The surface this nanobody covers is a stretch of helices and adjoining loops, offering an arginine, a glutamine and a patch of nonpolar side chains. It belongs to an antitoxin Xre/MbcA/ParS-like toxin-binding domain-containing protein from an unclassified Sphingopyxis.

Target: MMETSSEAQSRVLSEAVARVAALWSIGDDMLGEILGIAGNRAADLRNGTFRLARPDPAFRAGQYLVRLFQELAVLIGDDRSVMAWLQTENMDLGGRPIDLVRTEGGSRELLSYVETRRHRPDSGGAK

Starting nanobody: EVKLVESGGGLVQPGGSLRLSCAASGFISSNYFMAWYRQTPGKQRDLVADILGDGNDRYGDSVKGRFTISRDNTKNTVYLQMNSLKPEDTAVYYCTAIFPDRSNPFRLYKSWGQGTQVTVSS

All structures and binding outcomes here are computed, not measured. Numbering runs sequentially along each chain, without an antibody scheme. Mutations are always in the binder, and each mutant is built on and compared with the baseline, the best design so far.

The first mutant has proline in place of Gly53, a CDR2 residue that grazes target Gln87. The prediction is that binding is up. Pro53 rests against Gln87, although binder Tyr32 leaves target Thr88. The ring probably adds contact while stiffening the loop, and it joins the baseline.

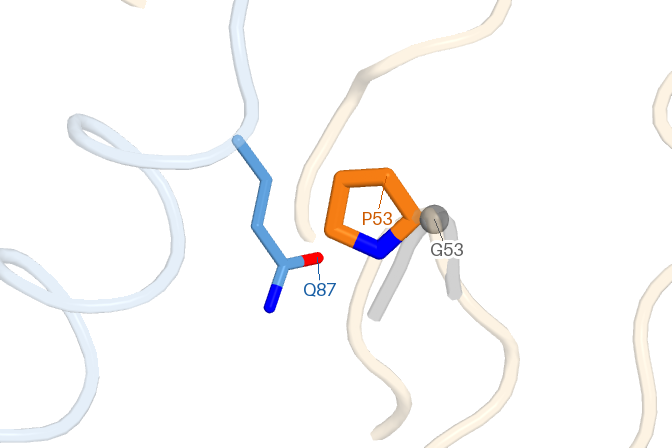
Proline (orange) in place of Gly53 (gray), with target Gln87 (blue). The close-ups each come from a single predicted structure, whose polar contacts are dashed; the discussion ignores those that don't recur across predictions.

Next come aspartate in place of Phe33, serine in place of Pro53 and leucine in place of Arg107. On the target, Phe33 covers Arg80 and Ala84, Pro53 meets Gln87, and Arg107 skims Asp122 and Gly125. We would expect much weaker binding than the baseline's. No reliable pose emerges; lost nonpolar contact is one possible cause.

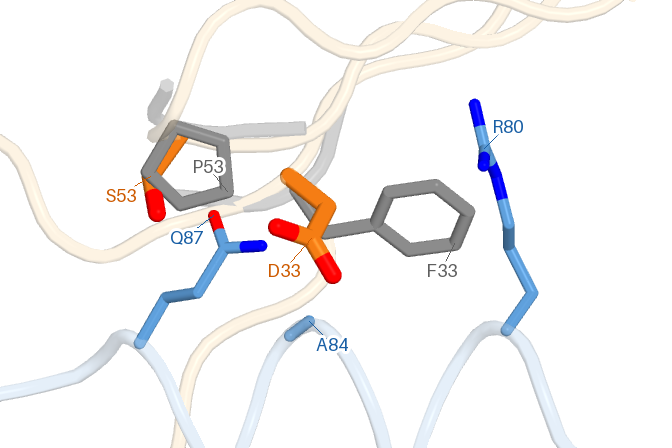
Asp33 and Ser53 overlaid on the baseline pose, with target Arg80, Ala84 and Gln87.

Isoleucine in place of Leu108, which lies against target Ile76 and Ser81, accompanies asparagine in place of Lys110, which has no lasting partner. The computed outcome is negative for binding. Ile108 keeps Ile76 but loses Ser81, perhaps because its branching fits less well.

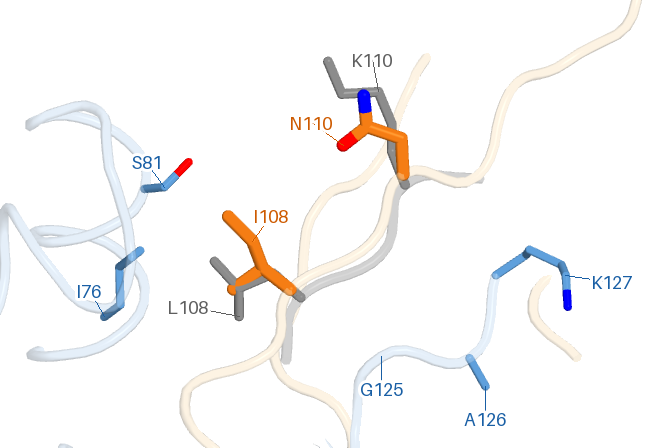
Mutations to Ile108 and Asn110, with target Ile76 and Ser81.

Valine in place of Leu52 shortens a side chain seated on target Arg80, Met83 and Ala84. Predicted affinity comes out far behind the baseline's. The binder cannot be placed with confidence, suggesting that valine fails to fill this seat.

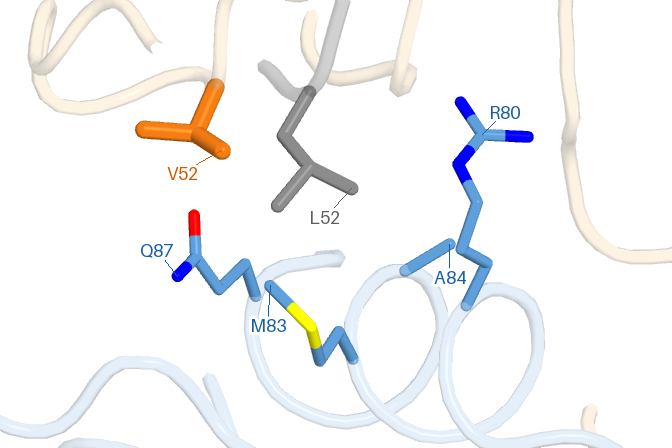
Valine in place of Leu52, with target Arg80, Met83, Ala84 and Gln87.

Phenylalanine in place of Arg107 removes a charge that only brushes target Asp122 and Gly125. Modelled binding is flat, and the baseline stands. Phe107 finds no steady partner, so the position seems peripheral.

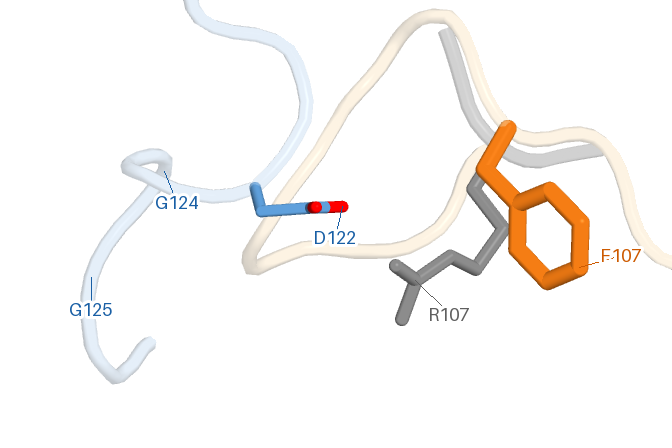
Phenylalanine in place of Arg107, with target Asp122 and Gly125.

Isoleucine in place of Leu52 preserves the volume facing target Arg80, Met83 and Ala84. Expected binding is far weaker, with no dependable pose. Isoleucine, like valine, branches next to the backbone, so shape apparently matters beyond hydrophobicity.

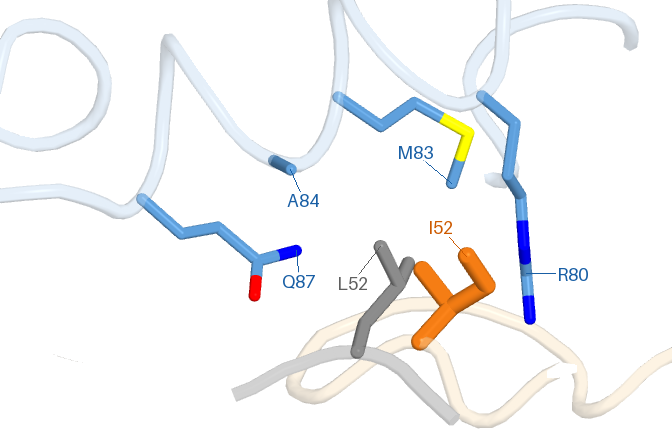
Ile52 overlaid on the baseline pose, with target Arg80, Met83 and Ala84.

Threonine in place of Asn56, which hydrogen-bonds to target Arg80, is paired with histidine in place of the loosely engaged Arg107. The computed effect on binding is strongly negative, and the pose is uncertain. Since position 107 tolerates phenylalanine, suspicion falls on the loss of the asparagine.

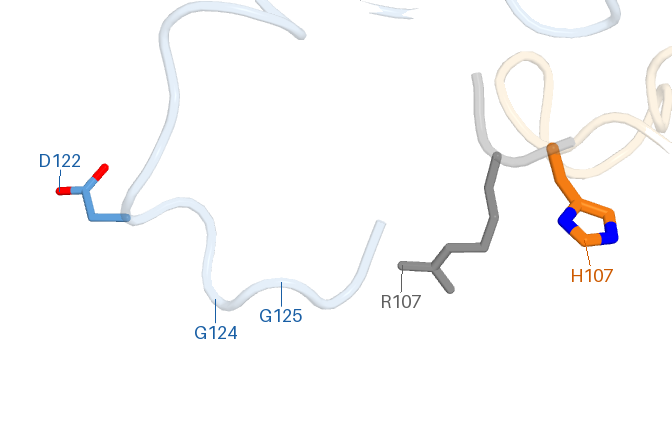
Histidine in place of Arg107, with target Asp122 and Gly125.

Another mutant carries leucine in place of Phe33, threonine in place of Asp57 and glutamine in place of Lys110. Phe33 leans on target Arg80 and Ala84, Asp57 just reaches Arg80, and Lys110 holds nothing steadily. Predicted affinity comes out ahead, and all three mutations are kept. Leu33 retains Arg80 but not Ala84, while the other positions engage as little as before, so the contacts do not explain the gain.

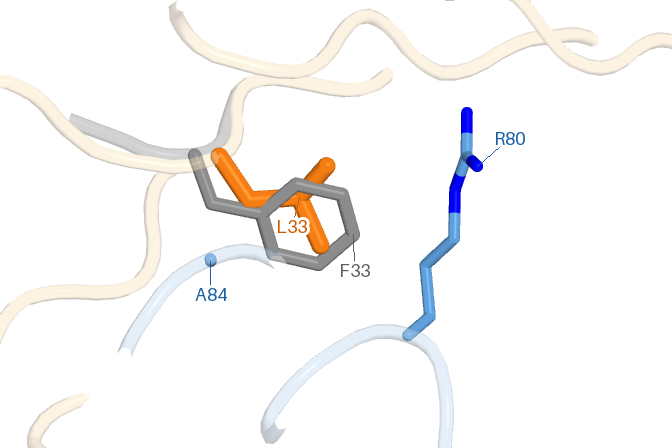
Leucine in place of Phe33, with target Arg80 and Ala84.

Phenylalanine in place of Leu52 comes with serine in place of Asp54 and glutamate in place of Tyr109. Leu52 spans target Arg80, Met83, Ala84 and Gln87, Asp54 hydrogen-bonds to Gln87, and Tyr109 lacks a regular partner. The prediction has binding sharply down, with no settled pose. Crowding by the ring or weakened bonding to Gln87 could be responsible.

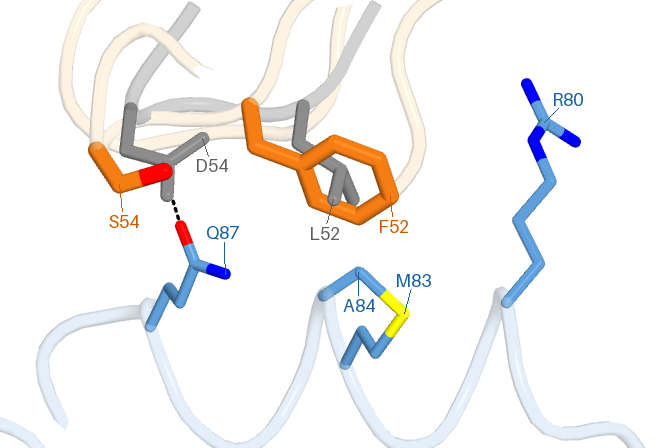
Mutations to Phe52 and Ser54, with target Arg80, Met83, Ala84 and Gln87.

Now consider glutamine in place of Pro53, valine in place of Thr57 and glutamate in place of Leu108. On the target, Pro53 meets Gln87, Thr57 grazes Arg80, and Leu108 now only skims Ile76 and Ser81. We would expect much weaker binding. Yet polar contacts appear: a backbone hydrogen bond from Gln53 to target Gln87, a hydrogen bond from Glu108 to target Ser81, and a salt bridge from binder Arg107 to target Asp122. They may not repay the loss of proline's rigidity or the cost of a charge near nonpolar surface.

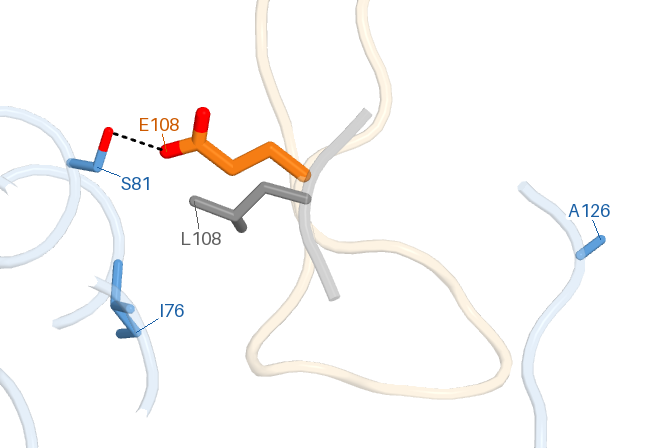
Glutamate in place of Leu108, with target Ile76 and Ser81.

In CDR3, glutamine in place of Pro105 accompanies valine in place of Phe106. Pro105 makes a backbone hydrogen bond to target Trp85, and Phe106 nestles among target Leu75, Ile76, Trp85, Tyr113, Val114 and Arg117. The computed outcome is positive for binding, and both enter the baseline. Gln105 keeps that bond, lies along target Asn90, Met91 and Asp92, and hydrogen-bonds to the Met91 backbone. Val106 retains Trp85, Tyr113 and Arg117. Binder Leu33, Arg102 and Leu108 gain contact with target Ala84, Met91 and Ser81 respectively, while binder Asp50 loses packing against target Arg80. Reaching the target loop plausibly outweighs giving up the ring, though neither mutation is isolated.

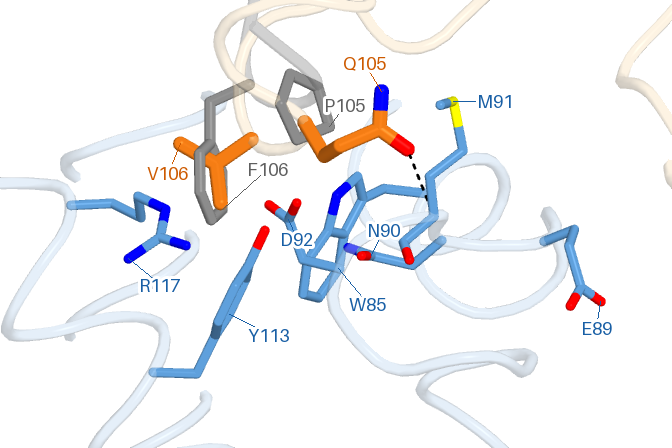
Mutations to Gln105 and Val106, with target Trp85, Met91, Tyr113 and Arg117.

Asparagine in place of Asp50, the salt-bridge partner of target Arg80, is combined with glutamine in place of Val106, which touches target Trp85, Tyr113 and Arg117. Predicted affinity falls far behind, without a trustworthy pose. Neutralizing the bridge and putting an amide on the aromatic patch could each hurt.

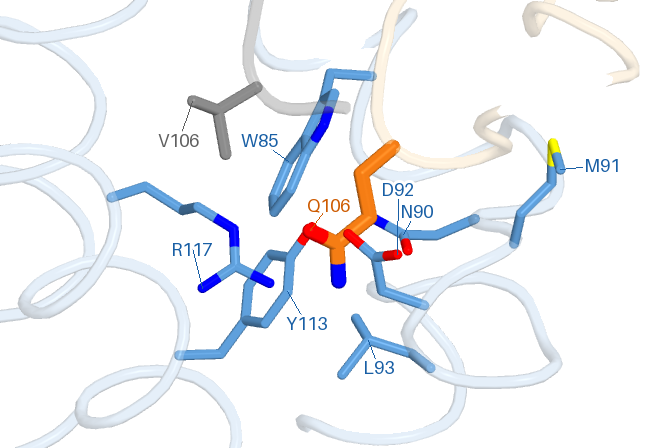
Gln106 overlaid on the baseline pose, with target Trp85, Tyr113 and Arg117.

The next mutant has leucine in place of Pro53, tryptophan in place of Thr57 and tyrosine in place of Arg107. Pro53 abuts target Gln87, Thr57 brushes target Arg80, and Arg107 now has no stable contact. Modelled binding is steeply down, and the pose is unresolved. A looser, bulkier CDR2 may be the cause.

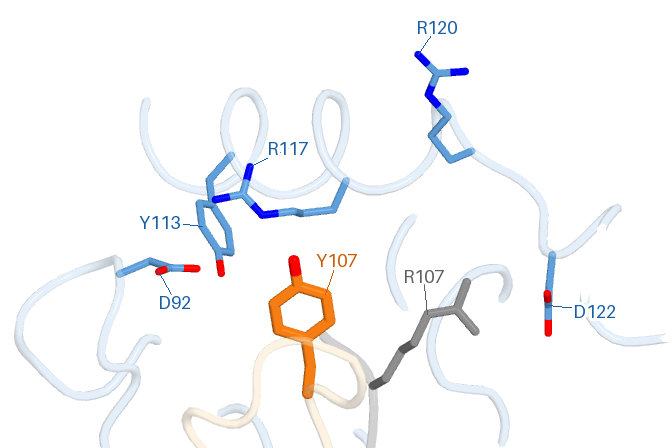
Tyr107 overlaid on the baseline pose, with target Arg117, Arg120 and Asp122.

Serine in place of Asn56 alters a hydrogen-bond partner of target Arg80, while phenylalanine in place of Val106 enlarges the residue on target Trp85, Tyr113 and Arg117. Expected binding is much weaker than the baseline's. Phe106 recovers its earlier contacts, but Ser56 scarcely reaches Arg80, and binder Leu108 loses its contact with Trp85. The missing hydrogen bonds are a likely contributor.

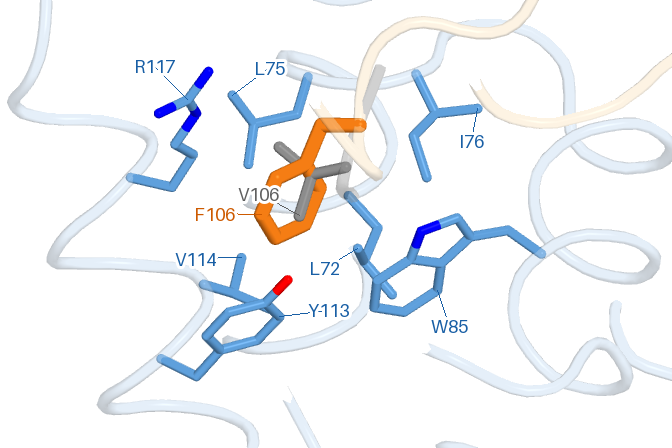
Phenylalanine in place of Val106, with target Leu75, Ile76, Trp85 and Tyr113.

Tryptophan in place of Asp50, histidine in place of Pro53 and isoleucine in place of Val106 change, respectively, the partners of target Arg80, Gln87 and the Trp85 patch. The computed result is heavily negative for binding, with no credible pose. Trading the salt bridge for a bulky ring seems costly, but the effects cannot be separated.

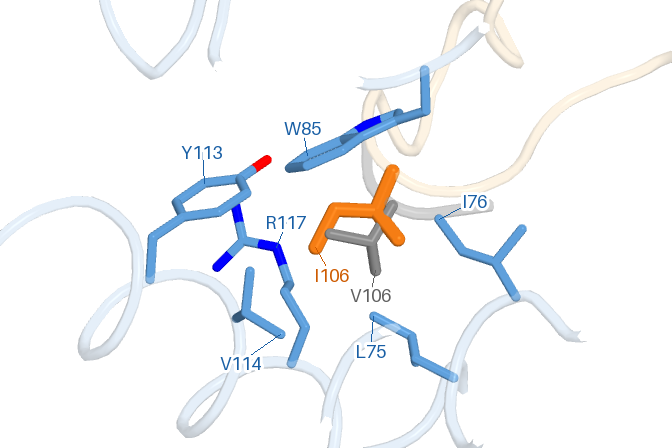
Isoleucine in place of Val106, with target Trp85, Tyr113 and Arg117.

Threonine in place of Ile28, which has no steady contact, joins proline in place of Gln105 and phenylalanine in place of Val106, the residues on the target's Met91 loop and Trp85 patch. Predicted affinity comes out behind. Phe106 spreads across the patch again, but Pro105 keeps only the backbone bond to Trp85, and binder Arg102 and Leu108 leave Met91 and Trp85 respectively. This supports the inference that the loop is worth more than the ring.

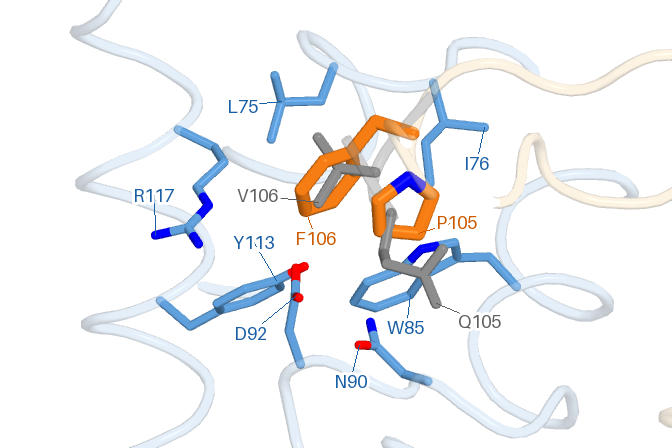
Mutations to Pro105 and Phe106, with target Trp85, Asn90, Asp92 and Tyr113.

Arginine in place of Asp54, which hydrogen-bonds to target Gln87, comes with lysine in place of the unengaged Arg107. The prediction puts binding far down. Arg54 keeps the backbone bond to Gln87 but loses the side-chain one, and reaches target Arg96 and Ile98. Lys107 grazes target Gly125. Binder Asn56 loses a hydrogen bond to target Arg80, while binder Asn31 gains a backbone bond to target Thr88. Repulsion between Arg54 and nearby target Arg96 and Arg102 probably compounds the lost bonds.

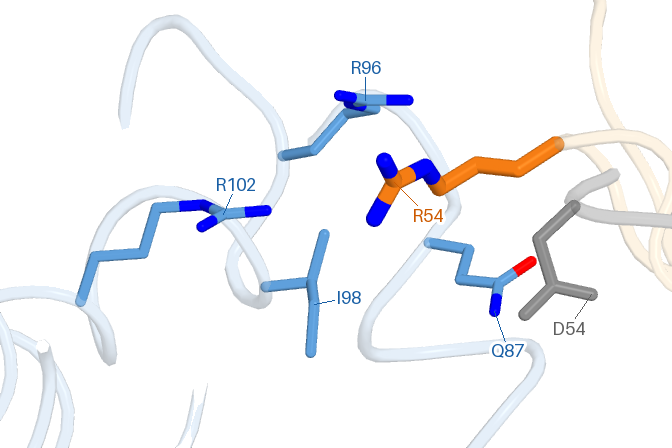
Arginine in place of Asp54, with target Gln87, Arg96, Ile98 and Arg102.

The best design of the series carries Leu33, Pro53, Thr57, Gln105, Val106 and Gln110. It is predicted to bind far better than the start, through a confidently modelled interface.

Final nanobody: EVKLVESGGGLVQPGGSLRLSCAASGFISSNYLMAWYRQTPGKQRDLVADILPDGNTRYGDSVKGRFTISRDNTKNTVYLQMNSLKPEDTAVYYCTAIFPDRSNQVRLYQSWGQGTQVTVSS

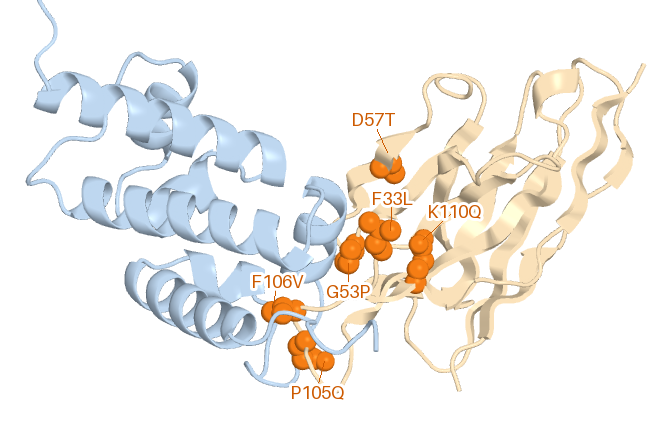
The final complex, with the target pale blue, the binder pale orange and side chains that differ from the start as orange spheres.

Against this target, the predictions favor a closely fitted CDR2. Binder Asp50 offers target Arg80 a negative charge, and Asn56 offers it hydrogen bonds. Leu52 lies across the target helix, while a rigid Pro53 and a hydrogen-bonding Asp54 hold target Gln87. Single mutations support Leu52 and Pro53; the other preferences are inferred from combinations.

In CDR3, they favor glutamine at 105 to reach the target's Met91 loop, together with a compact, nonpolar valine at 106 and leucine at 108 around target Trp85. Binder position 107 appears to contribute little. They disfavor branching next to the backbone at 52, losing the acid at 50, shortening the side chain at 56, positive charge at 54, and polar replacements at 106 or 108, even where these add a hydrogen bond.